# Designing a minibinder for a Mut7-C domain-containing protein

The target is a ubiquitin Mut7-C domain-containing protein from Eubacteriales.

Target sequence: MKITIRFYGPLDKYGSQLGLYQQEIKSDFTLAQLVEQLGVPYSSLGLVVVNSVKRDVGYRLEENDEVKFFPIIAGG

Starting binder sequence: MSERERLERALRETNRRIDVVEAGQDRVDAMRYRVRKSRALSEAEKRRMLRVLARIHMTLLRIAVPLHDEASELHKALEAAKAAEAGQ

The two are predicted to dock like this:
């Protein structure tokens, strides 16, 4: 299935440096599995938003989900 | 005005603010990319420009994250309001 991903700030090194991009994944894939596949350390993630709603890593991805990864913002 | 309508209006306004901030983030991302690719800039110039862009990027993130948080809460509240109306 296809999803759309965007990484913000320093996290853009784990994805496309041109912003939003499509990613092909297995049809039975959780957000945790996606994070692990992309090699993103959990310690670097602040907020994950799927289709405008915050989700934890147990969220089950669906066709055409738009996933936005925000970093931890120190000093906040 | 109904609770559902109030929440719908609030969500539209929050989304409008998100669109503005994300347009700014898109522009910063594009500028960082062009600076990194430039053959006309010295390494010192690239470092200076990337430092400025990094500060702008972080300022936009400090604005964006609370807006996304608010949009998520409004979305949840709106779904609850719809469910309450359906149960009437």

All structures and binding effects here are computed rather than measured, and may be mistaken.

## The target's S52–K54 loop and the surface around G9

Binder A71, on helix 2, only grazes target S52. How would A71→H change the interaction with the target?

It is predicted to weaken it. The histidine rests against S52 and hydrogen-bonds to its backbone, but binder S72 loses contact with target V53, a loss that may outweigh the new bond. The starting sequence remains the working design.

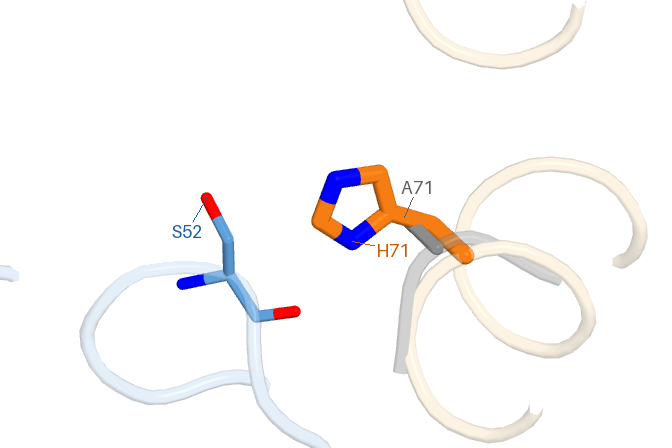
A71→H beside target S52, with the old side chain gray, the new one orange and target residues blue. These views use one predicted model apiece and draw its polar contacts as dashes; the description keeps to bonds found in a majority of the models.

Binder S72 lies against target V53 and K54 and hydrogen-bonds to the K54 backbone. Does binding get worse or better with S72→T?

Worse, by prediction. Threonine keeps both interactions with K54 but loses V53. Its branched side chain may fit awkwardly in these surroundings.

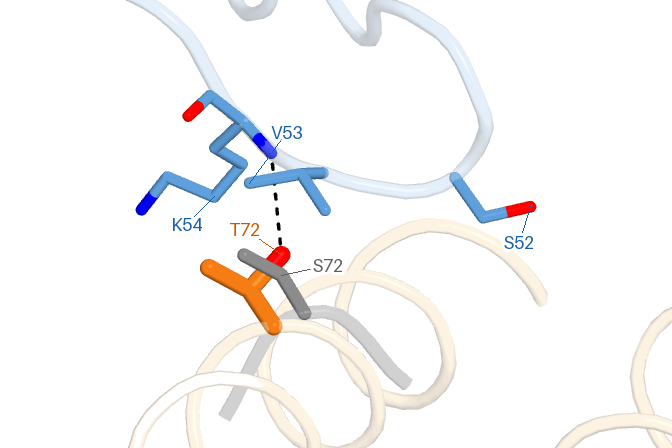
S72→T with target S52, V53 and K54.

Binder H57, on helix 2, touches target G9 and hydrogen-bonds to its backbone, while binder A71 skims target S52. Suppose H57→F + A71→H were introduced. What would happen to binding?

It is expected to improve, and this becomes the working design. F57 spreads across target Y8, G9, P10 and P71, and H71 again bonds to the S52 backbone. Binder D29 and R32 gain hydrogen bonds to the G9 backbone, though some other contacts with target Y8 and I73 disappear. Since A71→H alone fares worse, the gain probably comes from phenylalanine, whose nonpolar ring suits tyrosine and proline neighbors.

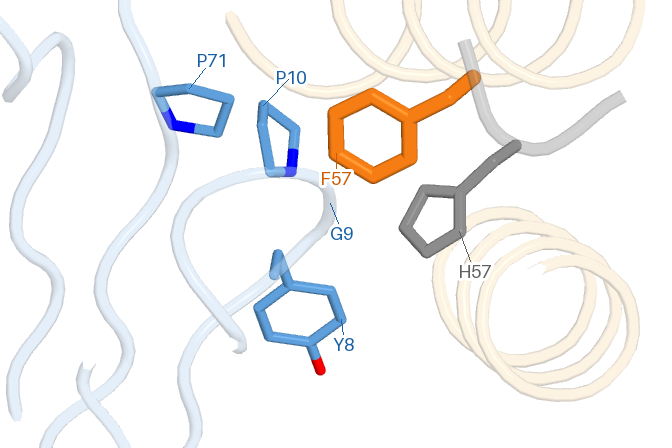
H57→F with target Y8, G9, P10 and P71.

Binder N15, on helix 1, brushes target S52, and binder D69, on helix 2, forms a salt bridge with target K54. How would N15→V + D69→E change the interaction?

The modelled interaction weakens. V15 has no lasting contact, and E69 hardly meets K54. Glutamate keeps the charge but may be too long to place it well, although this trial cannot separate the two substitutions.

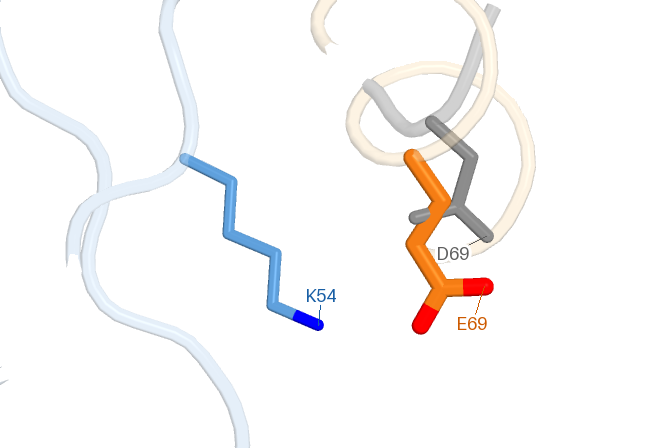
D69→E beside target K54.

Binder R32, on helix 1, touches target G9, bonds to its backbone and forms a salt bridge with target D12. Is binding worse or better with R32→H?

The prediction is worse. H32 keeps none of these contacts, probably because histidine is shorter and mostly uncharged.

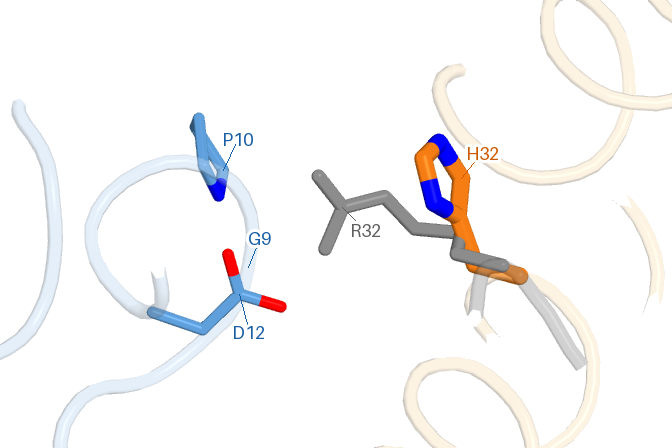
R32→H with target G9, P10 and D12.

Binder F57 covers target Y8, G9, P10 and P71. Suppose the binder carried F57→Q. What would follow?

Predicted binding weakens. Glutamine touches only G9, and binder D29 loses its bond to that residue's backbone. A flexible polar side chain seems a poor replacement for a broad ring here.

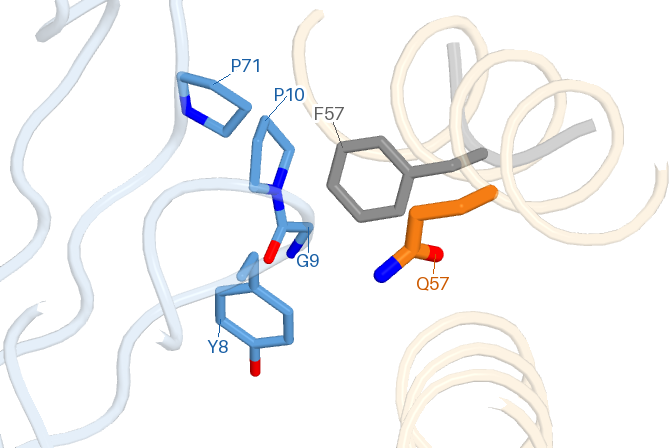
F57→Q with target Y8, G9, P10 and P71.

## Target L18 and the face of the sheet

Binder A30, on helix 1, just reaches target L18. How would A30→L change the interaction?

It is predicted to strengthen it, and L30 joins the working design. Leucine still only grazes L18, so the local contact does not explain the gain. On the other helix, binder H71 now touches target V53, and binder S72 trades its hydrogen bond with target K54 for packing.

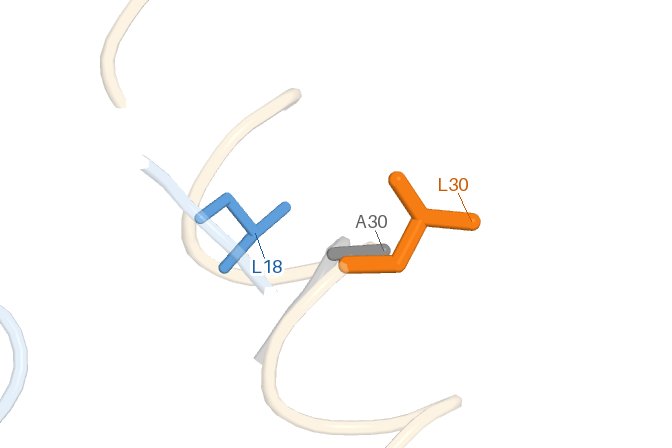
A30→L beside target L18.

Binder H68, on helix 2, sits against the target's strand residues L47 and V49. Does binding get worse or better with H68→F?

Worse, as computed. Phenylalanine keeps both contacts and adds target S52, K54 and F70, while binder H71 loses target V53. The contacts do not clearly explain the decline, a reminder that touching more of the target need not help.

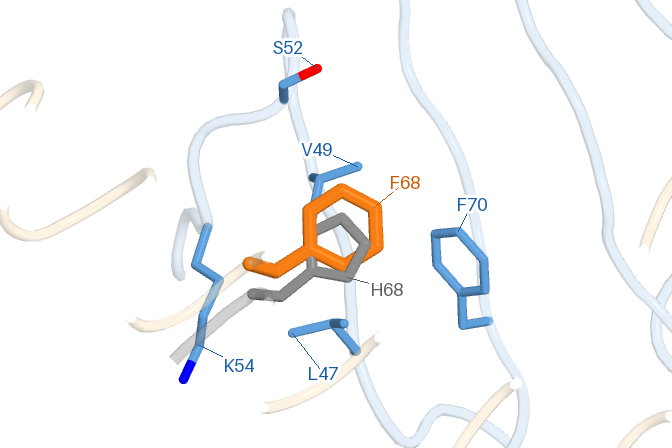
H68→F with target L47, V49, S52, K54 and F70.

Binder Q25, on helix 1, touches target Y8. On helix 2, A64 has no steady partner, H68 meets target L47 and V49, and S72 meets target K54. Suppose Q25→M + A64→I + H68→F + S72→T were introduced. What would happen?

Binding is predicted to improve, and all four enter the working design. M25 keeps Y8, and M25, I64 and F68 all reach target F70. F68 also touches target L47, V49 and S52, while T72 bonds to the K54 backbone.

A nonpolar cluster around F70 plausibly explains the gain. H68→F and S72→T each fare worse alone, so they may depend on their new neighbors or simply be offset by them. No single substitution can take the credit.

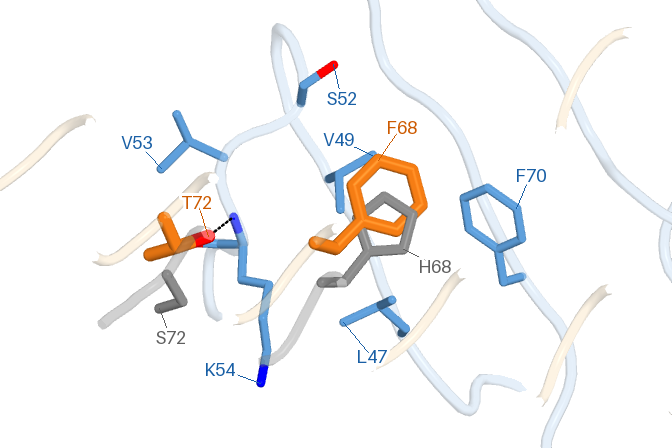
H68→F + S72→T with target L47, V49, S52, V53, K54 and F70.

## Around target S52, Y8 and K68

Binder N15 makes glancing contact with target S52. How would N15→G change the interaction?

Little change is predicted, and the working design keeps N15. Glycine has no steady contact, suggesting that the original touch contributes little.

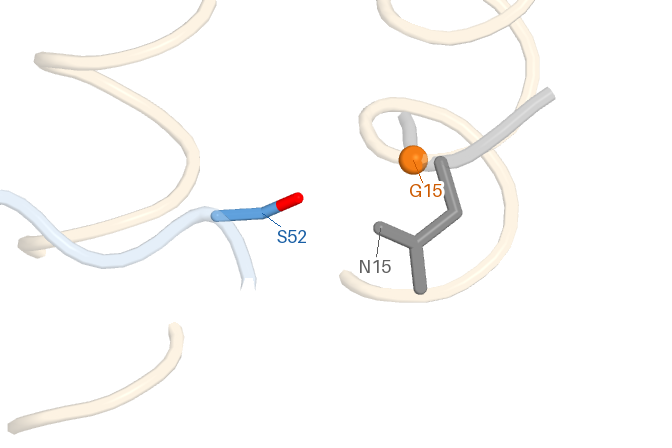
N15→G near target S52.

Binder M25 touches target Y8 and F70, Y33 touches target L18, T72 bonds to target K54, and H75 rests on target V53. Is binding worse or better with M25→F + Y33→L + T72→S + H75→R?

Far worse, the prediction says. F25, L33 and R75 keep the same partners, but S72 loses the backbone bond and scarcely reaches K54. Binder D29 loses its bond to target G9, and binder L61 and R62 lose target P71 and I73, respectively. Such scattered losses suggest a shifted fit, perhaps from the rigid ring at 25, but the cause is not isolated.

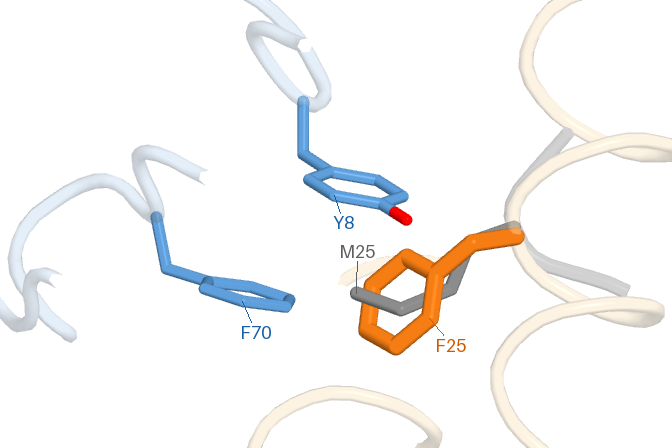
M25→F with target Y8 and F70.

Suppose binder N15, still brushing target S52, underwent N15→L. What would happen to binding?

Hardly anything is expected, and the substitution is not kept. Leucine also only brushes S52, so its nonpolar bulk apparently finds little to bury.

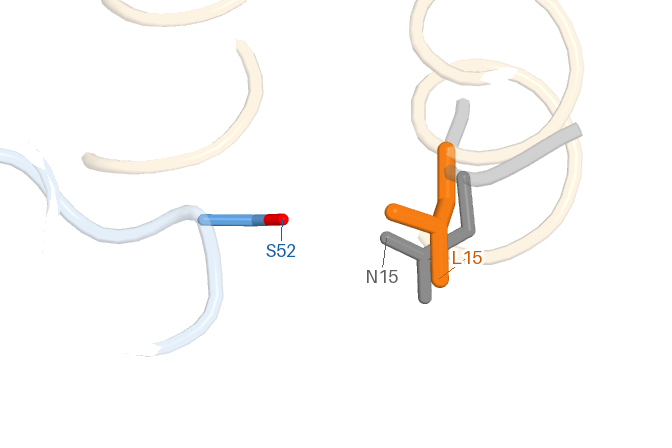
N15→L near target S52.

Binder M25 lies against the rings of target Y8 and F70. How would M25→R change the interaction?

It is predicted to weaken it greatly. Arginine keeps Y8, loses F70 and approaches the positive target R6. Binder D29 and R32 also lose their bonds to target G9. Charge repulsion and lost nonpolar packing are the likely causes.

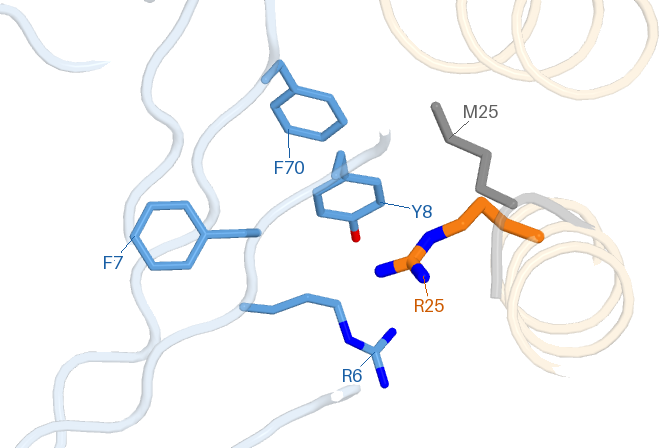
M25→R with target R6, F7, Y8 and F70.

Binder E22, on helix 1, forms a salt bridge with target K68, and binder T72 bonds to the backbone of target K54. Does binding get worse or better with E22→R + T72→Y?

Much worse, as modelled. R22 touches target Y8 and K68 but now sets positive charge beside positive charge. Y72 touches K54 without the hydrogen bond, and binder I64 loses target F70. The charge reversal is a plausible cause, though either substitution could contribute.

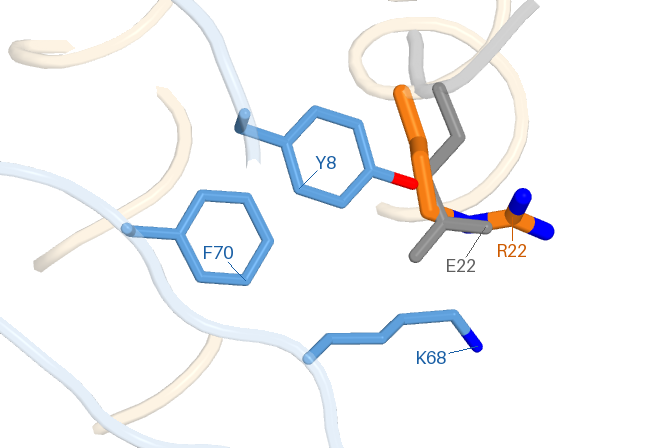
E22→R with target Y8, K68 and F70.

## The rim and the target's F70–A74 stretch

Binder K76, on helix 2, has no lasting target contact. Suppose K76→F were introduced. What would happen?

Predicted binding stays about the same, so K76 remains. Phenylalanine reaches target V53, but this contact may be too exposed to add much.

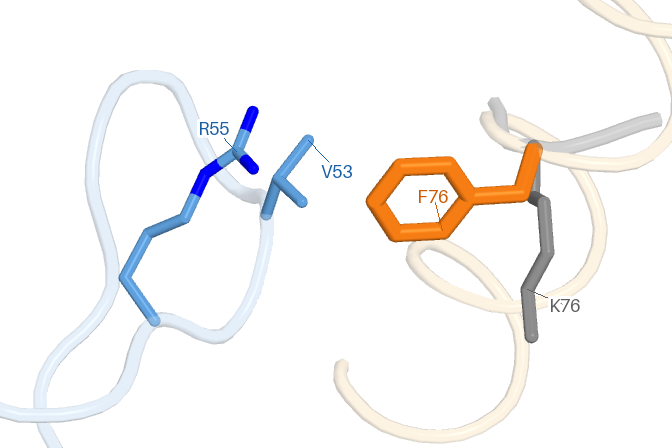
K76→F with target V53 and R55.

On binder helix 1, R17 has no steady partner and Y33 rests on target L18. How would R17→K + Y33→L change the interaction?

It is expected to stay much as it is, and neither is kept. K17 also lacks a partner, and L33 only skims L18. The ring at 33 appears dispensable, which makes Y33→L a less likely cause of the earlier steep decline.

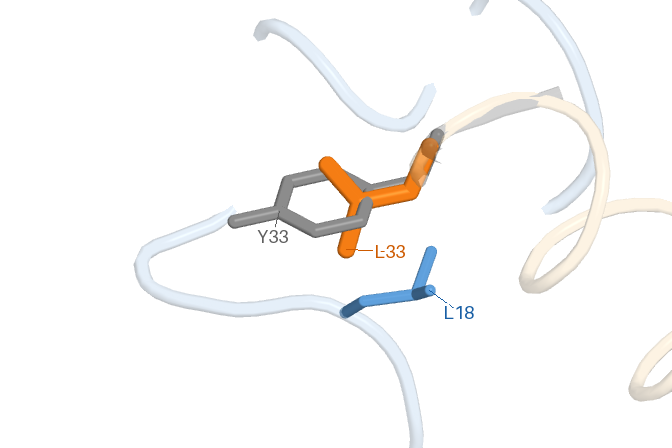
Y33→L beside target L18.

Binder I63, on helix 2, makes no steady contact with the target. Is binding worse or better with I63→Q?

Neither, by prediction, and the working design stands. Glutamine makes no steady contact either, which probably explains the tolerance.

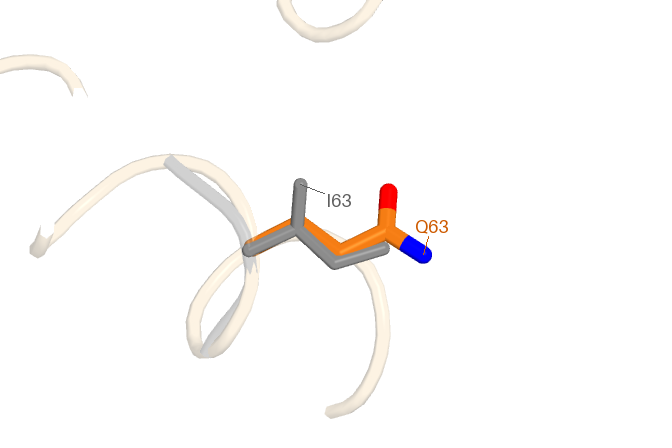
I63→Q, with no target residue near enough to draw.

Binder Y33 touches target L18, while binder L61, on helix 2, lies across target F70, P71 and I73. Suppose Y33→L + L61→G were introduced. What would follow?

Computed binding changes little, and the pair is not adopted. L33 keeps L18, G61 only grazes I73, and binder R62 exchanges contact with I73 for a hydrogen bond to the backbone of target A74. That bond may compensate, but the contacts do not fully explain why losing the leucine costs so little.

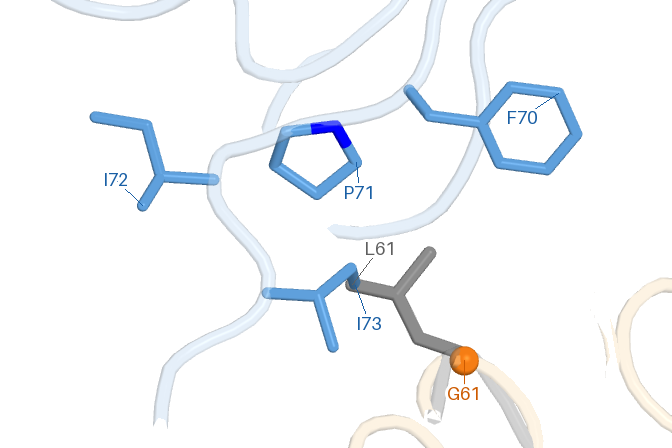
L61→G with target F70, P71, I72 and I73.

In the working design, binder L30 now rests against target L18, and binder R36 just reaches target D12. How would L30→M + R36→N change the interaction?

No real change is predicted, and neither is carried forward. M30 keeps L18, and N36 has no steady contact. Methionine seems to fill leucine's nonpolar role, while R36 probably adds little.

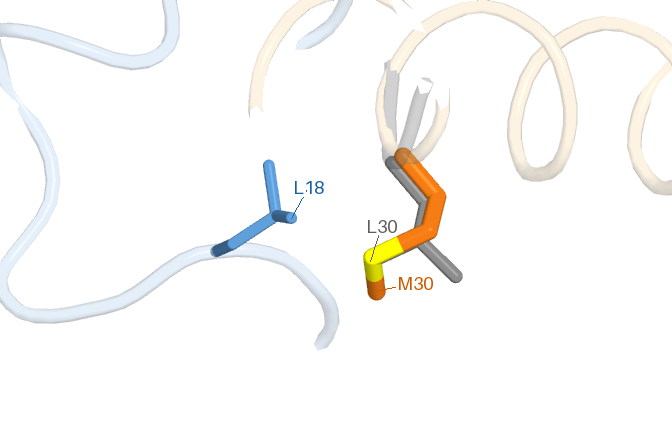
L30→M beside target L18.

## The whole interface

The best design overall carries Q25→M + A30→L + H57→F + A64→I + H68→F + A71→H + S72→T. It is predicted to bind far better than the starting design, and its interface is modelled with confidence.

Final binder sequence: MSERERLERALRETNRRIDVVEAGMDRVDLMRYRVRKSRALSEAEKRRMLRVLARIFMTLLRIIVPLFDEHTELHKALEAAKAAEAGQ

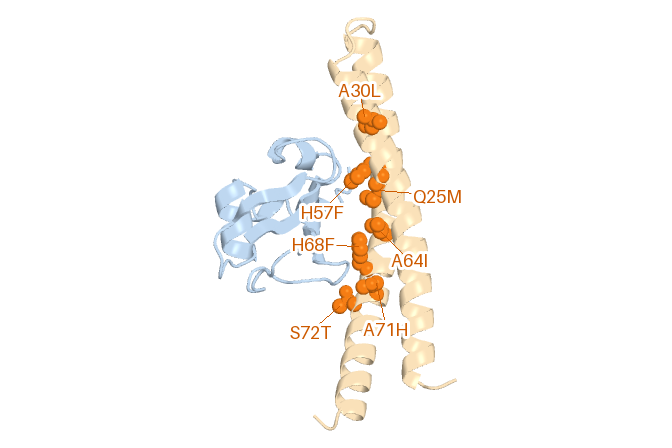
The final complex, with the target pale blue, the binder pale orange and side chains that differ from the start as orange spheres.

The predictions favor a nonpolar center. Binder F57 covers target Y8, G9 and P71, while binder M25, I64 and F68, supported as a group, surround target F70. Leucine or methionine at binder position 30 suits target L18.

Around this center, they favor matched charges and bonds to the target's backbone. Binder E22, D26, R32 and D69 pair with target K68, R6, D12 and K54, respectively, although D26 is never varied. Binder D29 and R32 bond to target G9. Binder H71 and T72 bond to target S52 and K54, but neither helps when introduced alone. Binder positions 15, 17, 33, 36, 63 and 76 tolerate change, as does 61 in its one trial.

The predictions argue against positive charge at binder position 25, glutamine at 57 and histidine at 32. With less certainty, because these come in combinations, they also disfavor arginine at 22, phenylalanine at 25, glutamate at 69 and replacements for T72 that give up its backbone hydrogen bond.